# Mutating a nanobody against a DUF7674 family protein

The nanobody covered a largely helical surface on a DUF7674 family protein from Enterobacterales, where aliphatic and aromatic side chains lay among acidic ones. All structures and effects on binding described here were predicted from computer models of the interface, not measured.

Target sequence: MLSDDFLMRQSLLFSLVGKALVNQLASLNHSEKSALFQHIETGMRSDNDELATAVATGLVESLVTASDENESVWKEIEAYLHVESKKHALAWKNFGQ

Starting nanobody: QVQLVESGGGPVEAGGSLRLSCAASGRTSSPLTMAWFRQAPGKEREFLSVLAMISGRASIADSVKGRFTMSRDPAKITVYLQMNGLKPEDTAVYYCAATRKANPGLLFYPEVYDDWGQGTQVTVSS

A model of the two together, with the target as the first chain:
Amino acid sequence: MLSDDFLMRQSLLFSLVGKALVNQLASLNHSEKSALFQHIETGMRSDNDELATAVATGLVESLVTASDENESVWKEIEAYLHVESKKHALAWKNFGQ
Amino acid sequence: QVQLVESGGGPVEAGGSLRLSCAASGRTSSPLTMAWFRQAPGKEREFLSVLAMISGRASIADSVKGRFTMSRDPAKITVYLQMNGLKPEDTAVYYCAATRKANPGLLFYPEVYDDWGQGTQVTVSS
């Protein structure tokens, strides 16, 4: 399935990172969260289209999905997201509404 | 490119249900997004639903919300469209589409999709 599909493999790996971040969000301090969400935004803005796509479809979308059942967790994530990552997450959060 | 094959169409009486399937086959590149469109005679293709393949998150067009549901089989590259409460107005050719693009604001435009199935006919009699 995935050994030679770099975009799909990177997207799946990033989805695991996003799930882990949500699961451990409460154990991170403000500085750690700020640094992580800045790195997410840097990935979203990458000139490498495959990296930017994998961050968007894997990492950012998993933040939305993993927080679906907990509005307070989602609101914290939303507060830390930067411009491009927030735009993408909100599009999926609200898509079809 | 990915080959997409729709199945599950056919005649059905009004009020009935159908489940359409779309299987993606054979290539090393998997789609990140799959969608359903339909086209009635003399009309343009109409967006029905879209699903993100990694997360399983789906969205449904307002015109069919409450009646149609999109889902996927996590074990294989296959998506489904469950259609309930069918009406004669639902008569159309139903198309499956796939892309590796991530921009949700563009996913209801047919032009963003790279791969299309041949379509399956759904005919709803009164």
């Amino acid at each position: 399935m995935l050994s030679d599909d770099f975009l799909m493999r990177q997207s799946l790996l990033f989805s695991l990172v996003g799930k882990a971040l949500v699961n451990q969000l409460a154990s991170l301090n403000h500085s750690e969260k700020s640094a992580l969400f800045q790195h997410i935004e840097t990935g979203m803005r990458s000139d490498n289209d495959e990296l930017a796509t994998a961050v968007a479809t894997g990492l950012v979308e998993s933040l939305v999905t993993a927080s679906d059942e907990n509005e307070s967790v989602w609101k914290e994530i939303e507060a830390y997201l930067h411009v491009e990552s927030k735009k993408h997450a909100l599009a999926w959060k609200n898509f079809g509404q | 490119q990915v080959q997409l094959v729709e199945s599950g169409g056919g005649p059905v009486e009004a009020g009935g249900s159908l489940r359409l399937s779309c299987a993606a086959s054979g290539r090393t590149s998997s789609p990140l997004t799959m969608a359903w469109f339909r086209q009635a005679p003399g009309k343009e293709r109409e967006f029905l639903s879209v699903l993100a393949m990694i997360s399983g998150r789906a969205s449904i067009a307002d015109s069919v919300k409450g009646r149609f549901t999109m889902s996927r089989d996590p074990a294989k590259i296959t998506v489904y469209l469950q259609m309930n409460g069918l009406k004669p107005e639902d008569t159309a050719v139903y198309y499956c589409a796939a892309t590796r693009k991530a921009n949700p604001g563009l996913l209801f435009y047919p032009e963003v999709y790279d791969d299309w199935g041949q379509g399956t006919q759904v005919t709803v009699s009164s």

Numbering runs sequentially along each chain. Initially, CDR1 lay by target Asp5, Leu7 and Met8, CDR2 reached from target Met8 to Asp68, Trp92 and Phe95, and CDR3 touched both regions. Every mutation was in the nanobody, and each variant was compared with its parent, the best design up to that point.

## S55D + A58L

In CDR2, Ser55 grazed target Thr65, while Ala58 had no lasting contact. Computed binding went up, and both mutations were kept. Asp55 hydrogen-bonded to target Thr65 and Trp92, whereas Leu58 only brushed target Phe95 and Gly96. The new hydrogen bonds may have helped, but neither mutation was tested alone.

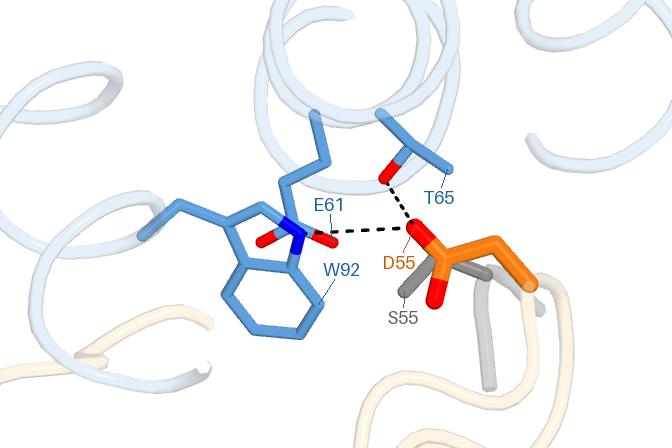
S55D near target Glu61, Thr65 and Trp92, with the old side chain gray, the new one orange and target residues blue. These views use one predicted model apiece and draw its polar contacts as dashes; the text counts only contacts that most of the models share.

## S30G + P31E + I54L + L107P

In CDR1, the Ser30 backbone hydrogen-bonded to target Asp5 and Pro31 skimmed target Met8. CDR2's Ile54 lay against target Met8, Ser11 and Leu12, and CDR3's Leu107 against target Phe95. This variant ranked far lower and was dropped. It could not be placed reliably on the target, and no single mutation could be blamed.

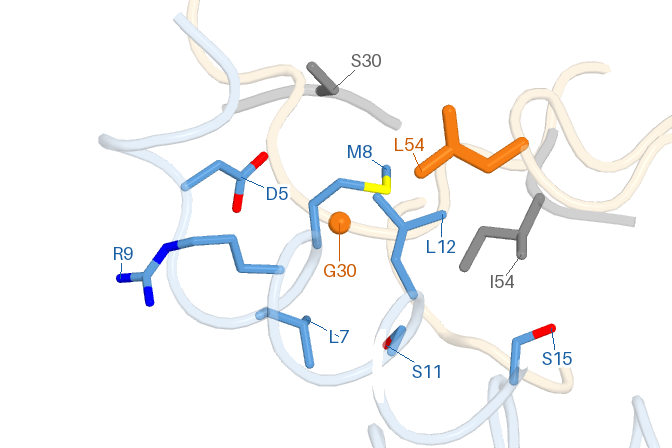
I54L and S30G overlaid on the parent's pose, near target Asp5, Met8, Ser11 and Leu12.

## D55R + P104I

Asp55 hydrogen-bonded to target Thr65 and Trp92, and CDR3's Pro104 rested on target His88, Ala91 and Trp92. The pair was computed to be strongly unfavorable, so the parent stayed. No dependable model of the complex emerged to explain why.

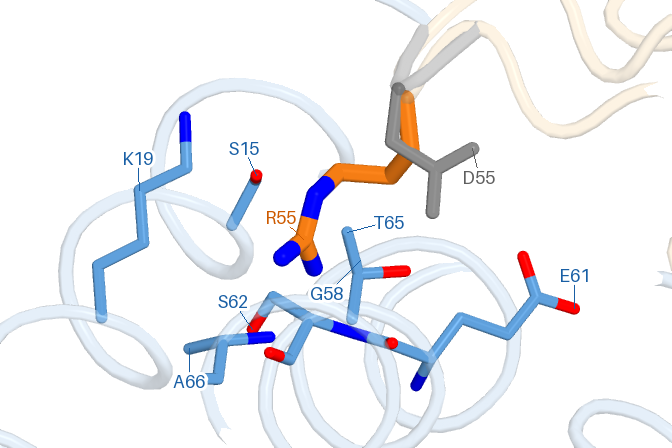
D55R overlaid on the parent's pose, near target Ser15, Glu61 and Thr65.

## S30R + L32I + V50L + R57L

Ser30 bonded to target Asp5, and Leu32 touched target Met8 and Thr57. In CDR2, Val50 met target Phe95, while Arg57 formed a salt bridge with target Asp68. Computed binding fell steeply, and the set was discarded. Its binding geometry was uncertain, though removing the charge that paired with Asp68 was one plausible cost.

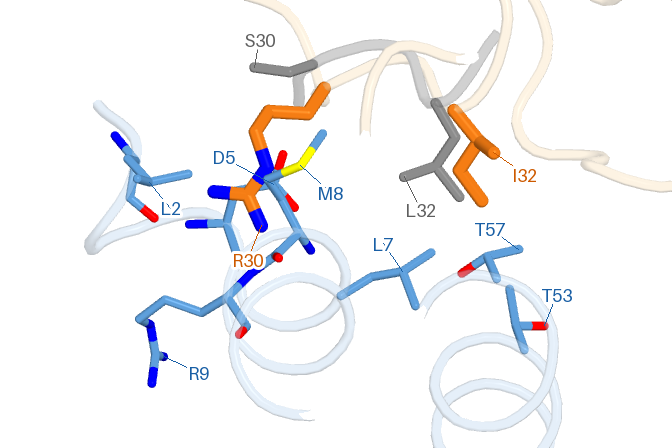
S30R and L32I overlaid on the parent's pose, near target Asp5, Met8 and Thr57.

## D55R

Arginine now replaced Asp55, the partner of target Thr65 and Trp92, with no accompanying change. The variant ranked far lower and was set aside. No convincing pose was found, but in this parent the longer, oppositely charged side chain was enough to cause the drop.

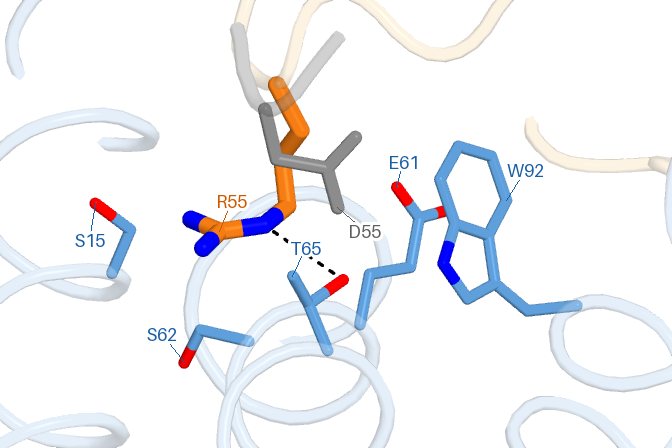
D55R beside target Glu61, Thr65 and Trp92.

## G105L

Gly105 in CDR3 made no consistent contact with the target. The leucine variant was expected to be a stronger binder and became the parent. Leu105 settled against target Ala91, probably burying a small nonpolar patch of helix that glycine, lacking a side chain, could not cover.

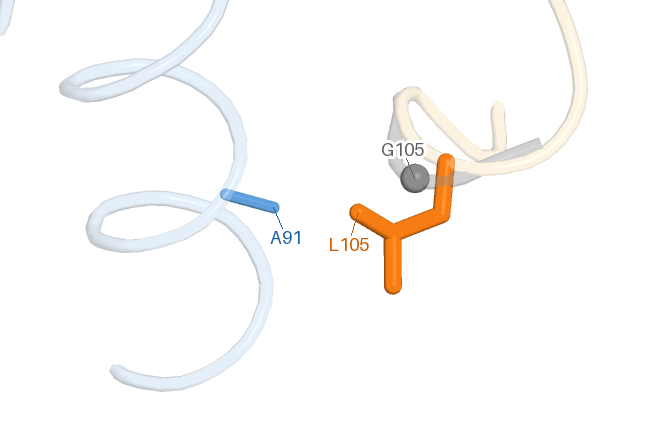
G105L beside target Ala91.

## P104I

Pro104 sat against target His88, Ala91 and Trp92. With isoleucine, computed binding went down, and proline stayed. Ile104 kept those contacts and added target Phe95. Meanwhile, nanobody Arg57 gained a hydrogen bond to the backbone of target Trp92, and nanobody Asp55 lost its bond to that residue. The extra packing may have come at the expense of the aspartate's fit.

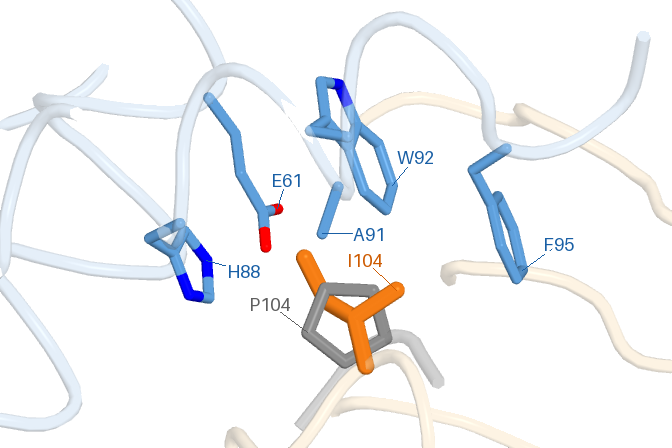
P104I among target His88, Ala91, Trp92 and Phe95.

## R100L + L107E

In CDR3, Arg100 formed a salt bridge with target Asp5 and touched target Leu7, while Leu107 contacted target Phe95. The pair ranked far lower and was rejected. The complex could not be modelled with confidence. Losing the charge pair and putting a carboxylate by an aromatic ring were both possible causes.

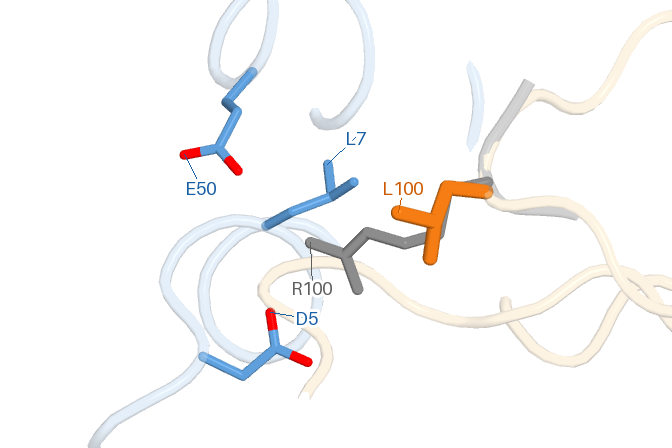
R100L overlaid on the parent's pose, near target Asp5, Leu7 and Glu50.

## R57I

Arg57 paired with target Asp68, hydrogen-bonded to target Thr65 and lay along target Trp92 and Phe95. Isoleucine was computed to be highly unfavorable and was not kept. The nanobody adopted a different pose, in which Ile57 had no stable contact. A short, branched hydrocarbon presumably could not replace arginine's polar anchoring.

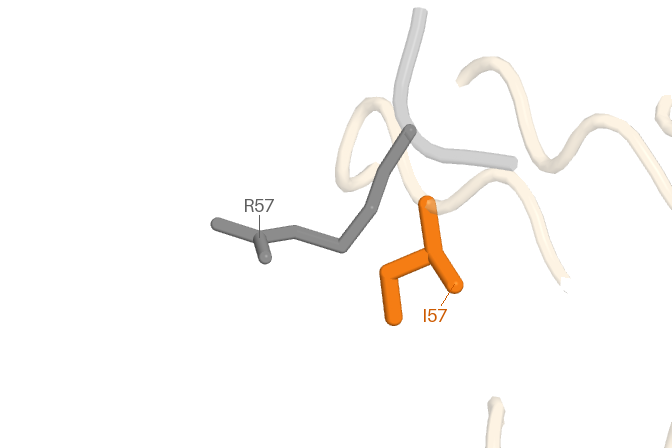
R57I with the parent overlaid on the variant's pose, and no target residue near enough to draw.

## L107W

Leu107 leaned on target Phe95. Tryptophan sent computed binding sharply down, so leucine remained. Without a trustworthy pose the cause was unclear, although the bulky indole may not have fitted.

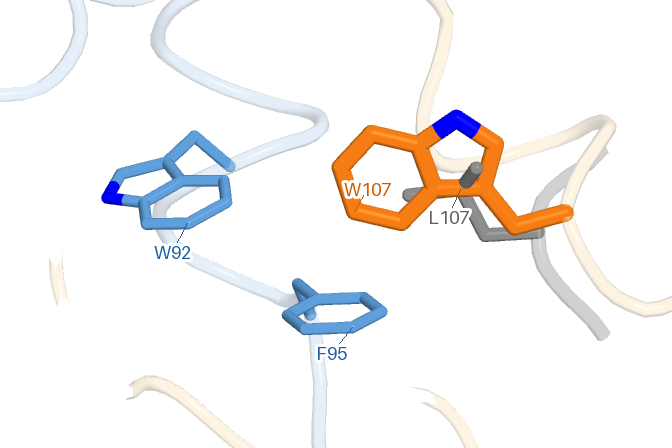
L107W beside target Trp92 and Phe95.

## S30Y + D55S

Ser30 bonded through its backbone to target Asp5, and Asp55 engaged target Glu61, Thr65 and Trp92. The variant was expected to be a weaker binder and was dropped. Tyr30 preserved the backbone bond and packed against target Leu2, Asp5 and Met8. Ser55 hydrogen-bonded to target Glu61 but left Thr65 and Trp92, and nanobody Pro104 lost target His88. These losses may have outweighed the tyrosine's added contacts.

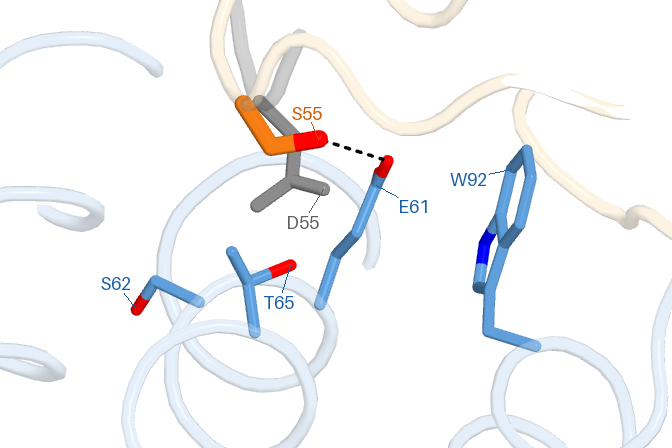
D55S near target Glu61, Thr65 and Trp92.

## R57K

Arg57 linked target Thr65 and Asp68 with the target's aromatic pair, Trp92 and Phe95. Lysine ranked far lower, and arginine was retained. Lys57 still touched both rings and bonded to the Trp92 backbone, but engaged neither Asp68 nor Thr65, and nanobody Asp55 also lost packing. Positive charge alone seemed insufficient, perhaps because the site needed arginine's reach and broad, hydrogen-bonding guanidinium group.

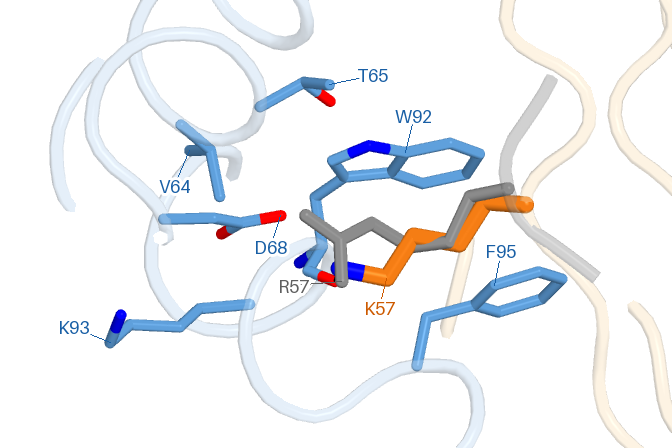
R57K among target Thr65, Asp68, Trp92 and Phe95.

## S59M

Ser59 in CDR2 lay against target Phe95. Computed binding dropped heavily with methionine, which was discarded. Met59 touched the same ring, so the contacts did not explain the loss.

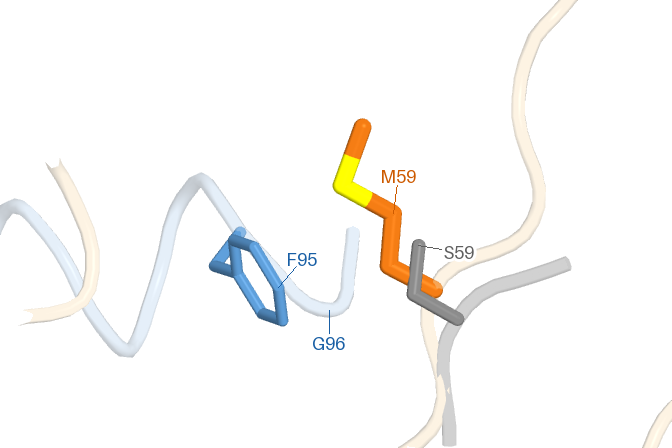
S59M beside target Phe95 and Gly96.

## S29R

Ser29 in CDR1 made only glancing contact with target Asp5. Arginine was computed to be favorable and was carried forward. Arg29 packed against that aspartate. No salt bridge appeared, but closer contact and general charge attraction may have contributed.

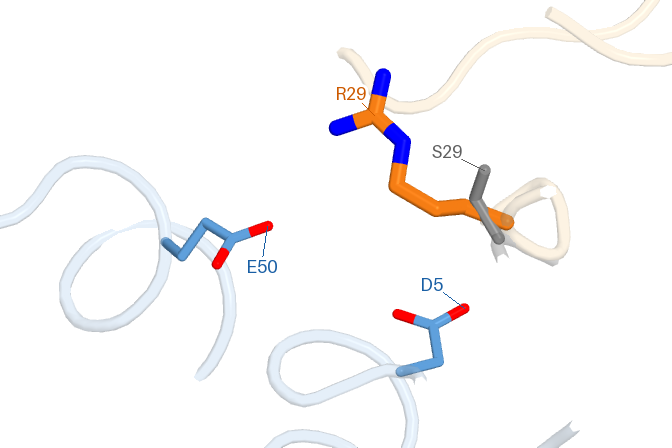
S29R near target Asp5 and Glu50.

## G26N + D55M

Gly26 in CDR1 had no regular target partner, while Asp55 touched target Glu61 and hydrogen-bonded to target Thr65 and Trp92. Computed binding was essentially unchanged, and the parent stayed. Asn26 remained unengaged, and Met55 lay against target Glu61, Ser62, Thr65 and Trp92, suggesting that packing could offset the lost hydrogen bonds.

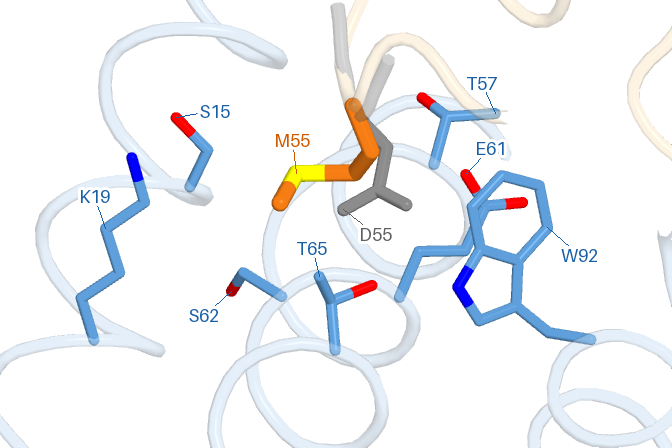
D55M among target Glu61, Ser62, Thr65 and Trp92.

## G26L + T28S

Gly26 lay outside the interface, and its CDR1 neighbor Thr28 just reached target Met1. The variant ranked about level with the parent and was not adopted. Neither new residue held a contact, which probably explained the indifference.

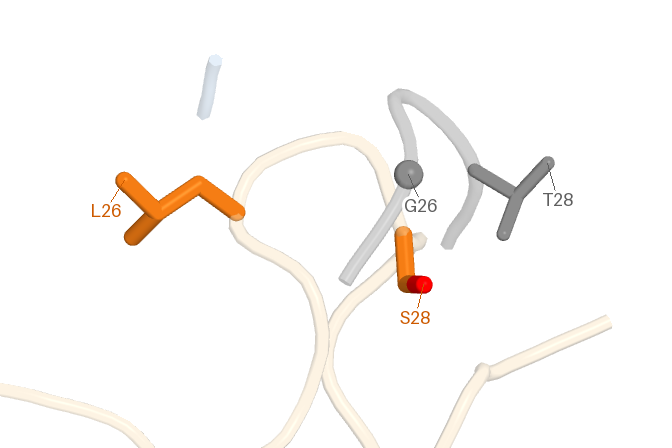
T28S and G26L, with no target residue near enough to draw.

## R29V + D55R + L58A + P104I

Arg29 touched target Asp5, and Asp55 engaged target Glu61, Thr65 and Trp92. Leu58 grazed target Gly96, while Pro104 rested on target His88, Ala91 and Trp92. Computed binding went up, and all four mutations were kept.

Arg55 formed a salt bridge with target Glu61, hydrogen-bonded to target Ser15 and the backbone of target Thr57 and Gly58, and lay against target Ser62 and Trp92. Ile104 added target Phe95, while Val29 and Ala58 hardly met the target. Elsewhere, nanobody Ala102 gained target Thr53, nanobody Ile54 lost target Ser11 and Leu12, and nanobody Arg57 lost its bond to target Thr65.

D55R and P104I had ranked lower both separately and together, so their effect apparently depended on context. The nanobody now carried Val29, Ala58 and Leu105, any of which might have let the loops accommodate them, but no variant isolated the cause.

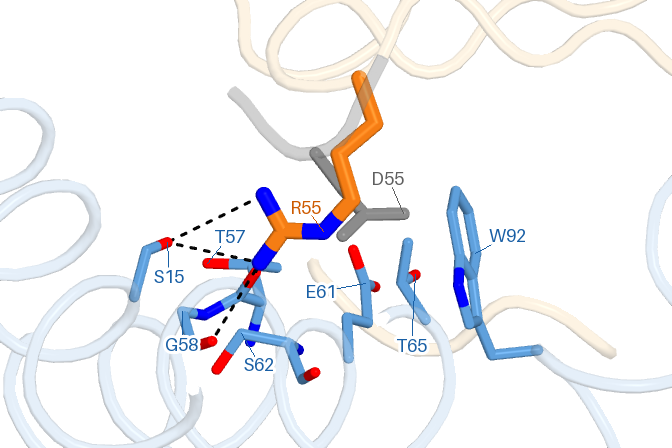
D55R among target Ser15, Thr57, Gly58, Glu61 and Trp92.

## L32Y

Leu32 in CDR1 nestled against target Leu7 and Met8. The tyrosine variant was expected to be a much weaker binder and was rejected. Tyr32 touched target Met8 and Thr53 but left Leu7. Nanobody Ile54 gained target Thr57, while nanobody Arg100 lost its salt bridge to target Asp5. The larger ring may have pushed that charge pair apart.

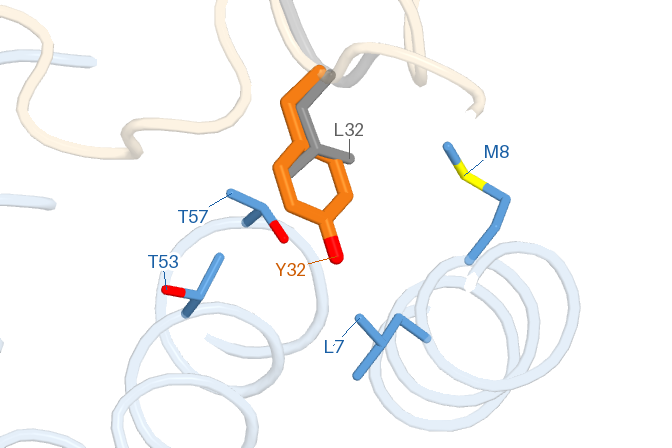
L32Y among target Leu7, Met8, Thr53 and Thr57.

## S29V + S55R + P104I + G105L: the net changes

The best design carried these four mutations, with position 58 back at alanine. It ranked far higher than the starting nanobody, and its interface was predicted with confidence.

Final nanobody: QVQLVESGGGPVEAGGSLRLSCAASGRTVSPLTMAWFRQAPGKEREFLSVLAMIRGRASIADSVKGRFTMSRDPAKITVYLQMNGLKPEDTAVYYCAATRKANILLLFYPEVYDDWGQGTQVTVSS

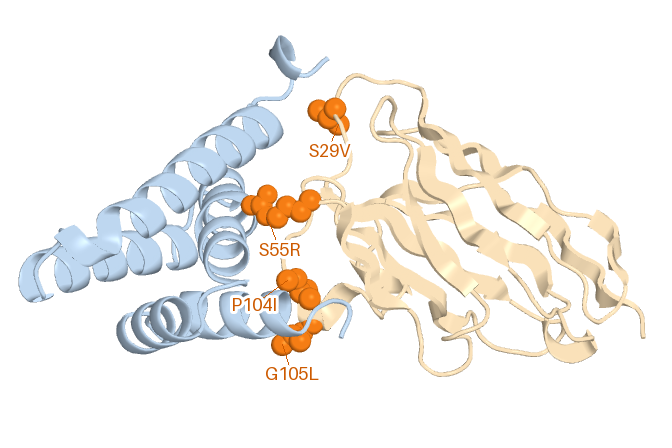
The final complex, with the target pale blue, the nanobody pale orange and side chains that differ from the start as orange spheres.

## What this target wants from a binder

The predictions favored nanobody arginines facing the target's acids: Arg57 at Asp68, Arg100 at Asp5 and, in the final background only, Arg55 at Glu61. They also favored nonpolar cover for target Ala91, Trp92 and Phe95, supplied by nanobody Val50, Ala52, Leu105 and, depending on context, Ile104. Nanobody Leu32 suited the target's Leu7 and Met8 patch, beside the backbone bond from nanobody Ser30 to target Asp5.

The predictions argued against replacing nanobody Arg57, even with lysine, and against the larger side chains tried at nanobody positions 32, 59 and 107. They favored adding aliphatic contact where there was room, as at position 105, while leaving the salt bridges intact.